# Reshaping a nanobody against a bacterial ferredoxin domain

Our target is a (2Fe-2S) ferredoxin domain-containing protein from Bradyrhizobium.

Here is its sequence: MALPSIVRPRRAAPVLVCRKCLKRSDDPKAFRKAIKHALRPEDDRGSGPREKPARIVMTSCFGLCPKRAVVVTGGVRAQRGEYVLVSDTQDIPGALALLRDDQNKSS

And here is our starting nanobody, numbered sequentially along the chain: QVQLVESGGGLVQAGGSLRLSCAASRYLSDTYNVAWFRRAPGKEREFVAAIRWRGGNTYYADSVKGRFTISRDHAKNTVSLQMNSLRPEDTAVYYCAIQDGDILVIGASAFDYWGQGTRVTVSA

Computed backbone of the complex, before any changes:
Amino acid sequence: MALPSIVRPRRAAPVLVCRKCLKRSDDPKAFRKAIKHALRPEDDRGSGPREKPARIVMTSCFGLCPKRAVVVTGGVRAQRGEYVLVSDTQDIPGALALLRDDQNKSS
Amino acid sequence: QVQLVESGGGLVQAGGSLRLSCAASRYLSDTYNVAWFRRAPGKEREFVAAIRWRGGNTYYADSVKGRFTISRDHAKNTVSLQMNSLRPEDTAVYYCAIQDGDILVIGASAFDYWGQGTRVTVSA
Repeated sequence: MALPSIVRPRRAAPVLVCRKCLKRSDDPKAFRKAIKHALRPEDDRGSGPREKPARIVMTSCFGLCPKRAVVVTGGVRAQRGEYVLVSDTQDIPGALALLRDDQNKSS
Repeated sequence: QVQLVESGGGLVQAGGSLRLSCAASRYLSDTYNVAWFRRAPGKEREFVAAIRWRGGNTYYADSVKGRFTISRDHAKNTVSLQMNSLRPEDTAVYYCAIQDGDILVIGASAFDYWGQGTRVTVSA
């Protein structure tokens, strides 16, 4: 019987998006496109081990039911039970920056 | 800088109601998000409800949705939590907290200013 193992790919931690919140939003397709666009990394000037962009993963409800926001989390924030509420697609870059917060730094 | 004082806690029978109030020591910034958290015995702090100071958007944990209502009063510089249909599992110390930011992040470590807490006990 094979034992479980841990793998560390060169890819940023996934961005977890509440499916129900997204479906309720004004324009789910635009929201998803904006997240995908904002996750694109700036081109690396070299061919080194650049971290691949995070994938968007749709999840079931996180236990929050905002009327006018999409619940998003990821990385160490998800591990800490923290959730970012995104009310407007204009906020997506700021929301994603908040997910990149280092666990050893103040929020 | 900002000092928060909670009040309104007490002992109430299941099915009863309480209204908690959080008074701030100064006018709150338009970029503040104000939240209630609670800590039950033997458990970690959990999010209850939040309100954006500007605009008044509200957010609730599923466990309290439909029973609790968060509101703000700009003139009194207060945030209130109306708690109806209380259950024994709502027993906890309730804390008011403030986060400065345009984007609400729900999680205790994302809040900068905290009150001392007010105890709510719901008897069976």

Every structure and outcome we discuss is a computed prediction, judged at the binding interface, and none is measured.

## Round 1: Y32D/N57D

We begin with Y32D/N57D, and the nanobody's predicted grip on the target loosens. Neither Y32 in its CDR1 nor N57 in its CDR2 has a steady partner on the target, yet with two aspartates there, the binder cannot be placed reliably. The contacts don't explain this, though the added negative charge might disturb the loops. The starting design remains the current lead.

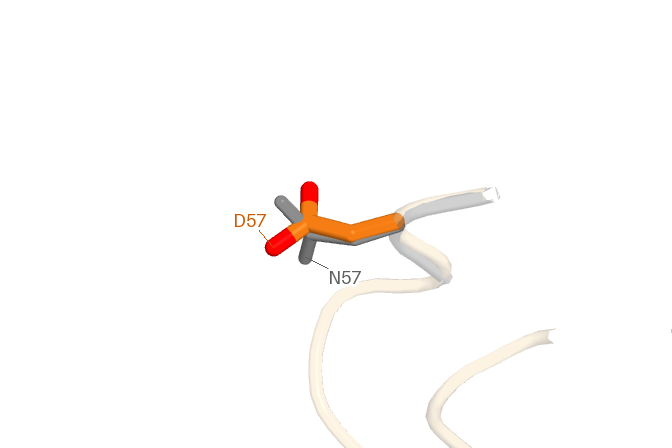
N57D laid onto the earlier pose, with the old side chain gray and the new one orange; target residues, blue in these close-ups, are too distant to appear here. Throughout, dashed lines are the polar contacts of just the one model drawn; the text goes by what most predictions agree on, which may be fewer bonds.

## Round 2: G55R/G101R

The G55R/G101R variant is predicted to associate with the target more readily than the current lead. Neither glycine has a lasting contact to give up. In CDR2, R55 finds none either, while R101 in CDR3 sits near the target's R77, another positive charge. The binder's V105 also stops packing against target V84.

Nothing there accounts for a gain. Replacing flexible glycines may stiffen the loops, but that is an inference. We carry both swaps forward.

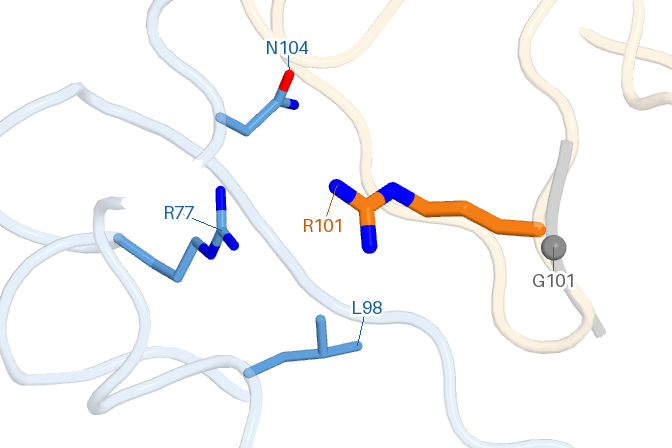
G101R with target residues R77, L98 and N104.

## Round 3: I106T/S109H

Following I106T/S109H, the modelled complex is far less stable. In the current lead, CDR3's I106 rests against target L64 and L85 and forms a backbone hydrogen bond with Y83, while the binder's S109 hydrogen-bonds to target E82. The variant has no dependable binding position. Threonine probably suits those leucines poorly, and histidine may be too bulky to replace serine, but we cannot separate the two effects. We keep neither.

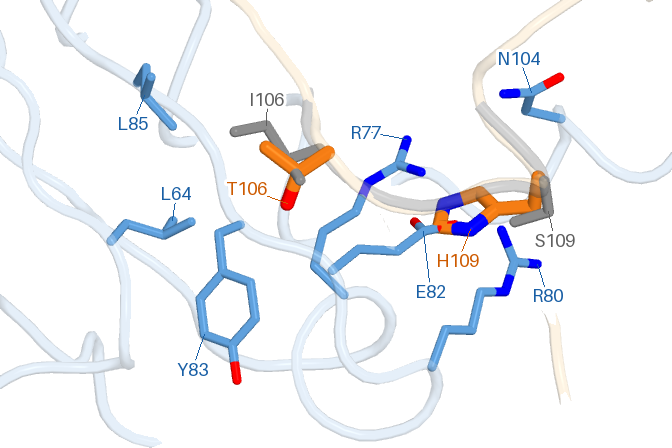
I106T/S109H laid onto the earlier pose, with target L64, E82, Y83 and L85.

## Round 4: R101F/L104M

R101F/L104M leaves us with a much weaker binder in the prediction. Both sites are in CDR3, where R101 neighbors target R77 and L104 holds target L85 through packing and a backbone hydrogen bond. You might expect removing a like charge to help, but no convincing complex emerges. Perhaps flexible methionine supports the L85 contact less well, or phenylalanine is unsuited to charged surroundings. The current lead stands.

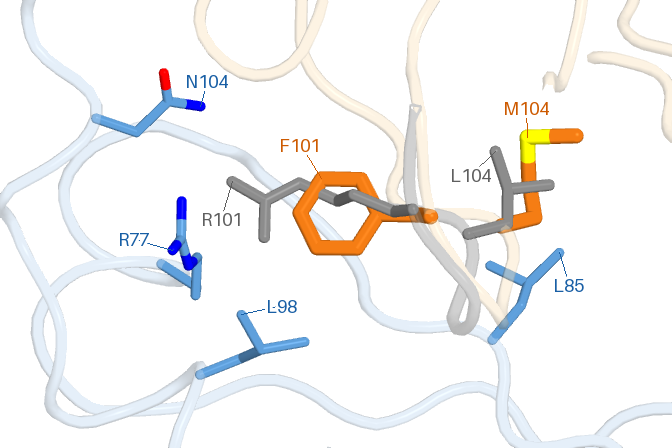
R101F/L104M superimposed on the earlier pose, with target R77, L85 and L98.

## Round 5: T31S/L104I

With T31S/L104I, the computed grip on the target tightens. In CDR1, T31 has no regular contact, and its replacement only grazes target S106. In CDR3, I104 does what the leucine does, packing against target L85 and bonding to its backbone.

So the contacts hardly change. Isoleucine branches close to the backbone and favors extended conformations, which may suit pairing with the target strand that carries L85. Still, the gain belongs to the pair, and both swaps join the current lead.

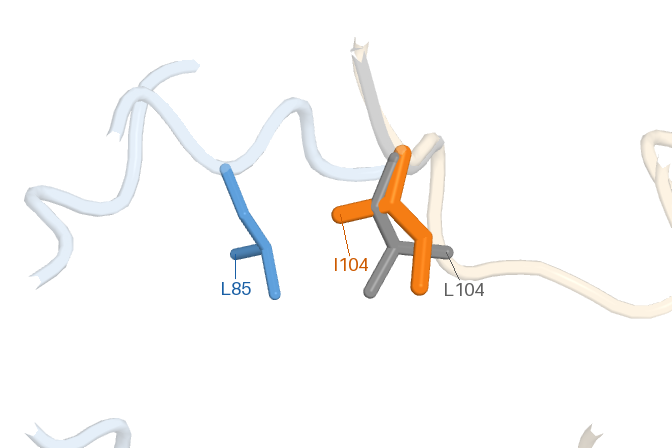
L104I beside target L85.

## Round 6: I103F/V105Q

The I103F/V105Q variant is expected to associate far less readily than the current lead. CDR3's I103 nestles against a target helix, touching D91, G94, A95 and L98, and the binder's V105 lies against target E82. After the swaps, the binding position is uncertain. A rigid aromatic ring may fit that helix badly, and glutamine replaces a compact hydrophobic group with a long polar one. We set both aside.

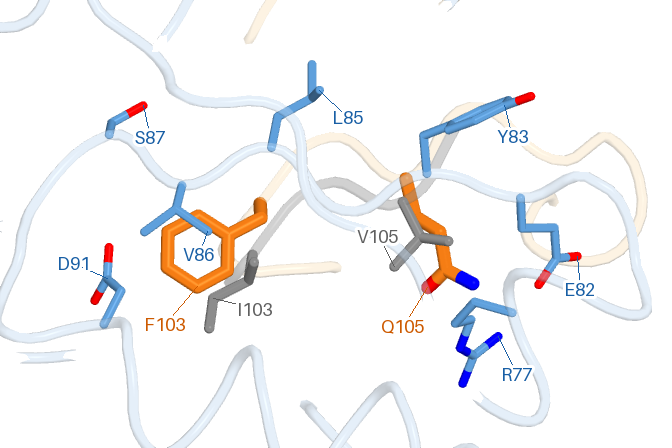
I103F/V105Q laid onto the earlier pose, with target R77, E82, L85 and D91.

## Round 7: D102S/I106L

Following D102S/I106L, the predicted complex is less stable. The binder's D102, in CDR3, only brushes target S106, and serine there has no steady partner. L106 preserves the isoleucine's backbone bond with target Y83 and its packing against L85, and also reaches L64, which I106 does not steadily touch in the current lead.

Notice that an added contact need not mean a better design. The contacts leave this loss unexplained, and neither swap is kept.

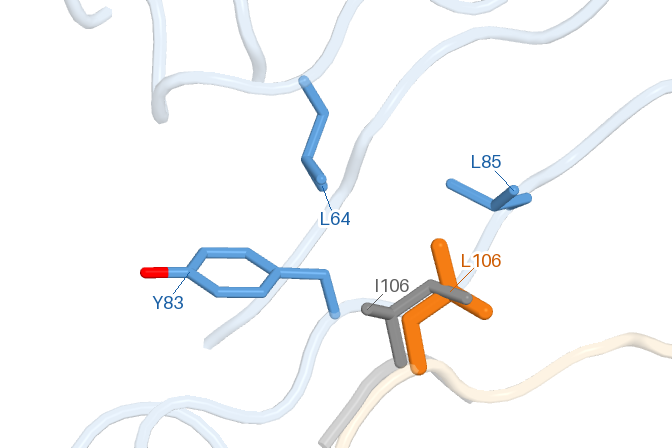
I106L with target L64, Y83 and L85.

## Round 8: Y59F/R101K

Y59F/R101K makes the nanobody a much weaker predicted binder. In CDR2, Y59 lies against target P66 and L85; phenylalanine keeps L85 but trades P66 for A69. In CDR3, R101 by now has a salt bridge to the target's D102. Lysine loses that bridge while staying near the positive charge of target R77.

Both swaps look conservative, yet one shifts the packing and the other appears to keep a repulsion without the offsetting attraction. Either could matter, and we discard both.

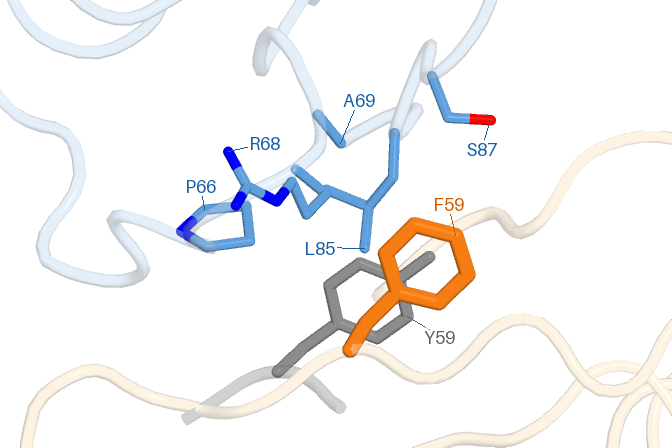
Y59F with target P66, A69 and L85.

## Round 9: I103V/I106F

With I103V/I106F, the modelled grip loosens sharply. These CDR3 isoleucines hold different parts of the target: I103 covers the helix from D91 to L98, and I106 engages Y83 and L85. The variant cannot be positioned with confidence, so we have no new contacts to read. Valine may be too short for the first site, and phenylalanine too large for the second. The current lead is unchanged.

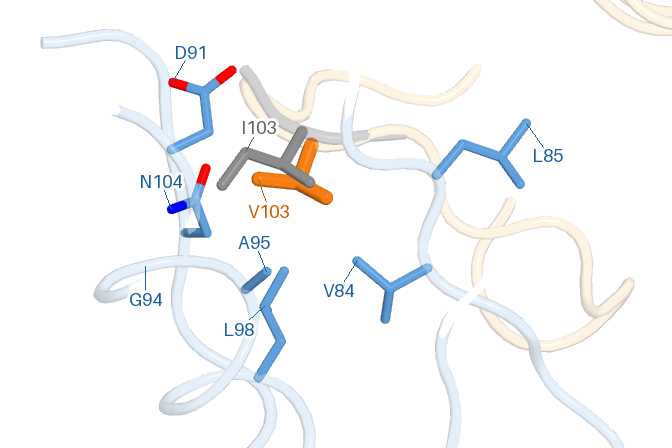
I103V superimposed on the earlier pose, with target D91, G94, A95 and L98.

## Round 10: I103V/S109H

The I103V/S109H variant is computed to associate much less readily than the current lead. It alters both I103's packing on the target helix and S109's hydrogen bond to target E82, and no reliable arrangement results. We have met each swap before, with a different partner and a similarly large loss. That casts suspicion on both without isolating either, and neither goes forward.

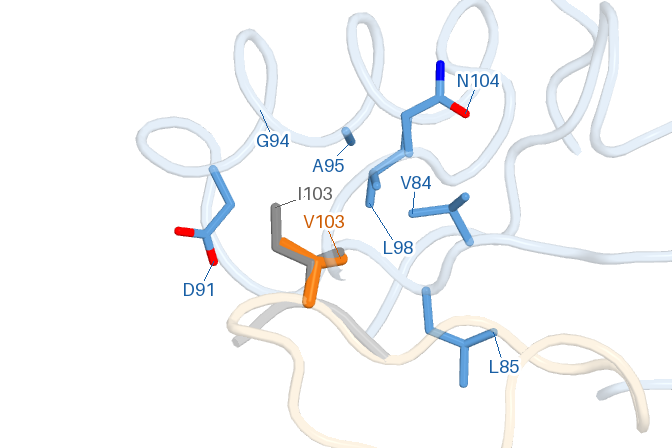
I103V among target residues V84, L85, D91, G94, A95 and L98.

## Round 11: G107K/S109Y

Following G107K/S109Y, the complex is predicted to be far less stable. In the current lead's CDR3, G107 makes glancing contact with target E82, and S109 hydrogen-bonds to it. A lysine near a glutamate sounds attractive, but the variant finds no well-defined position. Two large side chains may crowd this stretch, and the target's nearby R77 and R80 could repel the lysine. We retain glycine and serine.

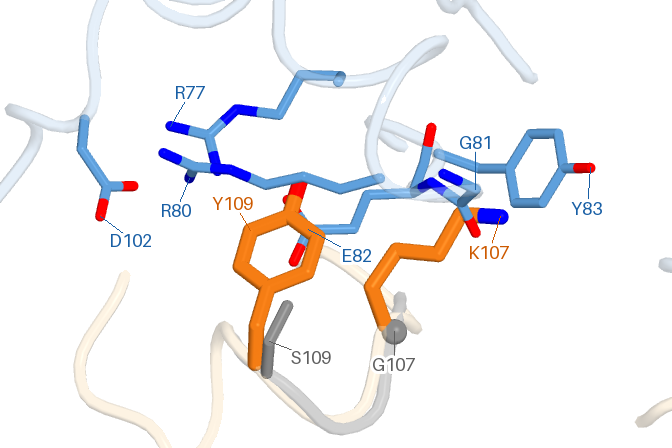
G107K/S109Y laid onto the earlier pose, with target R77, R80, E82 and Y83.

## Round 12: R101S/I106Y

R101S/I106Y leaves a binder we expect to be much weaker. Serine removes the like charge beside target R77, but cannot reproduce the arginine's salt bridge to target D102. Tyrosine puts a large ring with a polar tip where I106 meets target Y83 and L85. Lost attraction and poor fit are both plausible, although the variant's placement is too uncertain to tell. We stay with the current lead.

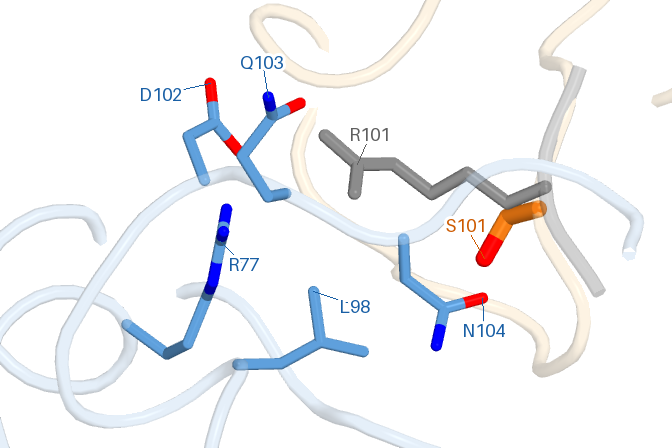
R101S overlaid on the earlier pose, with target R77, L98 and D102.

## Round 13: V105F/I106L

The predicted grip of the V105F/I106L variant loosens greatly. Beforehand, the binder's V105 leans on target E82, and I106 engages target Y83 and L85; afterward, there is no trustworthy pose. Remember that I106L keeps its contacts in round 7, with a smaller loss. That points toward the bulk of F105, though the different partner swaps prevent a clean comparison. Both are dropped.

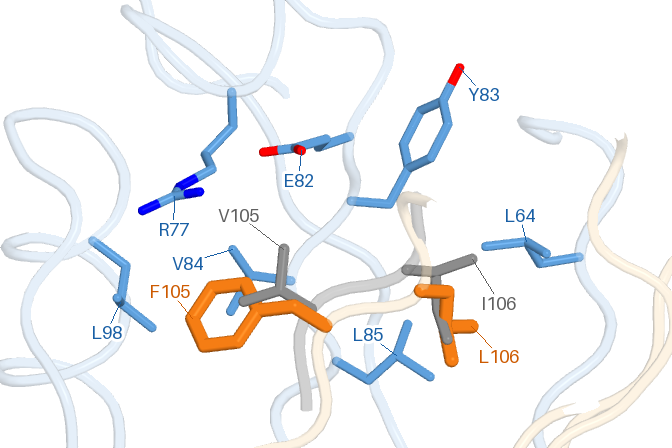
V105F/I106L laid onto the earlier pose, with target L64, R77, E82, Y83 and L85.

## Round 14: S31Q/A110Y

The S31Q/A110Y variant is modelled as associating far less readily than the current lead. S31 in CDR1 only skims target S106, while A110 in CDR3 uses its backbone to hydrogen-bond with target E82. Tyrosine could in principle make the same bond, but its ring may push the loop out of position. With no credible placement for the variant, that remains a guess, and glutamine may contribute too. We keep neither swap.

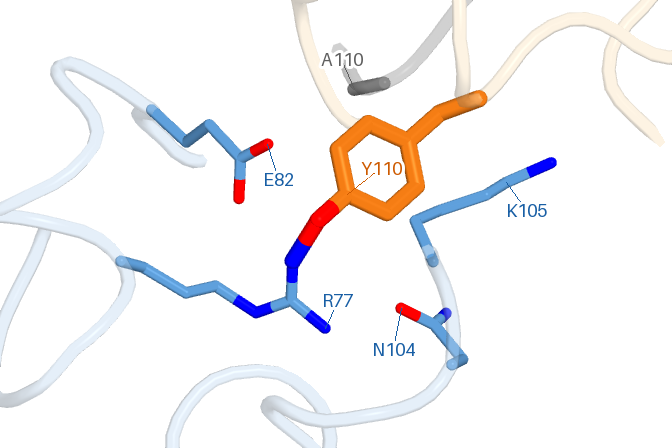
A110Y with target R77, E82, N104 and K105.

## Round 15: Y59R/I104V

Following Y59R/I104V, the computed complex is much less stable. Both original residues converge on target L85: Y59 from CDR2, which also touches target P66, and I104 from CDR3, which adds a backbone hydrogen bond. The variant settles into no clear binding position. Exchanging a ring for a charged chain while shortening the isoleucine probably strips hydrophobic cover from that leucine. The current lead holds.

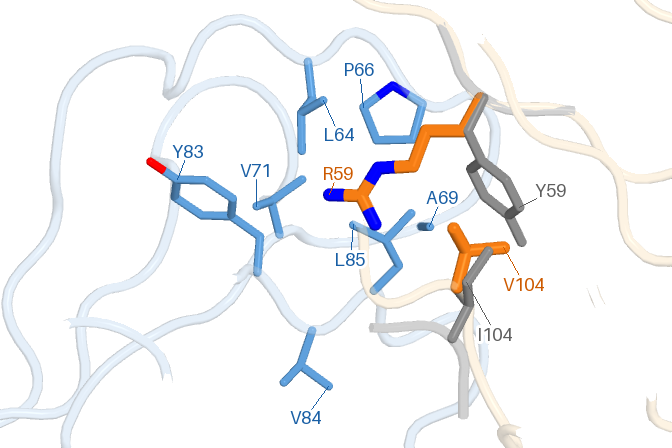
Y59R/I104V superimposed on the earlier pose, with target P66, A69, V84 and L85.

## Round 16: R52Q/W53L

R52Q/W53L makes the nanobody a stronger predicted binder. Neither CDR2 position has a steady target contact before or after, so we look elsewhere. The binder's R55, carried since round 2, now forms a salt bridge with target D91. Meanwhile, the binder's D102 comes near that same negative residue, its Y60 and K65 lose a backbone bond and packing, respectively, with target C65, and its V105 leaves target E82.

The swaps may let CDR2 settle differently, with the new bridge outweighing those costs. We carry both forward.

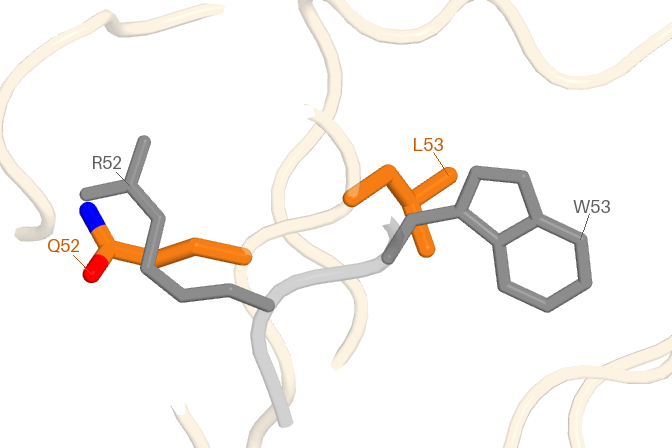
R52Q/W53L, with no target residue near enough to be drawn.

## Round 17: I103V/D112R

With I103V/D112R, the predicted grip slackens dramatically. Here we can inspect what valine does in CDR3: it still touches target D91 and L98, but loses the isoleucine's contacts with G94 and A95. D112 has no steady partner, and R112 merely brushes target K105, another positive residue. The binder's D102 also moves away from target D91.

Thinner packing on the helix would fit all three losses involving I103V, although that swap never appears alone. Neither swap is adopted.

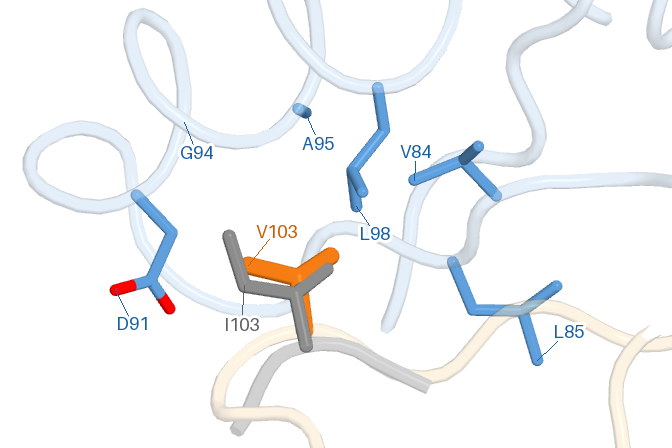
I103V beside target D91, G94, A95 and L98.

## Round 18: N57Y/I104F

The N57Y/I104F variant is predicted to associate much less readily than the current lead. In CDR2, tyrosine turns the asparagine's light touch on target S87 into packing. In CDR3, F104 retains both the backbone bond and the packing with target L85, and the binder's D102 no longer sits near target D91.

Those contacts give no reason for the loss. The larger rings may impose strain that touching alone does not reveal. We leave both out.

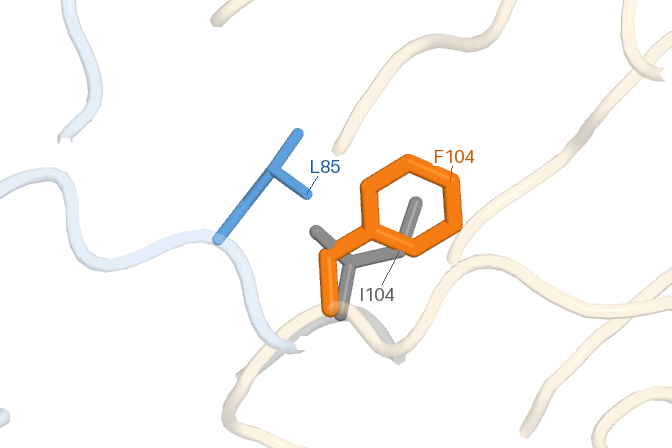
I104F beside target L85.

## What this target wants from a binder

Our best design is the one from round 16, carrying T31S/R52Q/W53L/G55R/G101R/L104I. It is predicted to bind far better than the starting nanobody, with moderate confidence in its modelled interface.

Here is its sequence: QVQLVESGGGLVQAGGSLRLSCAASRYLSDSYNVAWFRRAPGKEREFVAAIQLRRGNTYYADSVKGRFTISRDHAKNTVSLQMNSLRPEDTAVYYCAIQDRDIIVIGASAFDYWGQGTRVTVSA

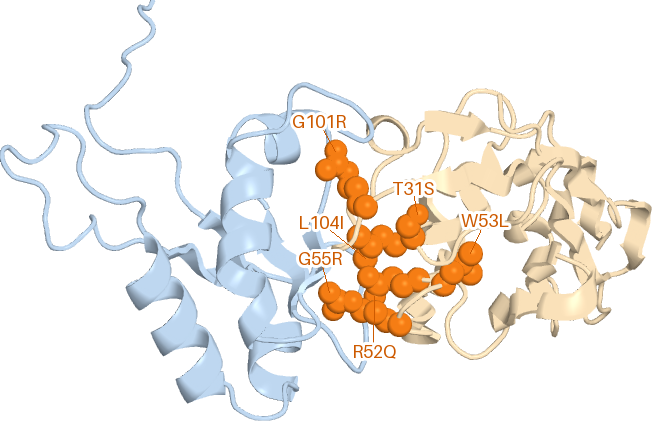
The whole final complex, with the target pale blue, the binder pale orange and the side chains that differ from the start as orange spheres.

So what should you take away? The predictions favor a CDR3 built around a run of branched, aliphatic side chains. I103 covers the target helix at D91, G94, A95 and L98. I104 and I106 make backbone bonds with target L85 and Y83 and together pack against L85 and L64, while V105 rests on target R77. Just beyond, they favor small residues at binder positions 107, 109 and 110, with S109 and the backbone of A110 bonding to target E82.

Around that core, they favor tyrosine at binder position 59, against target P66 and L85, and arginine at 55, reaching target S87 and D91. Arginine at 101 survives every tested alternative despite neighboring target R77. The framework takes part too, with F47 on target L64, and D62 and K65 bonding to the target backbone around G63 and C65.

The predictions argue against aromatic rings at binder positions 103 through 106, shortened isoleucines or polar replacements in that run, and bulky side chains near target E82. Because every swap comes paired with another, these preferences are inferences. The favored designs preserve the shape and chemistry of the core, with one subtle exchange of leucine for isoleucine, and make their larger changes at loop positions that start with no steady hold on the target.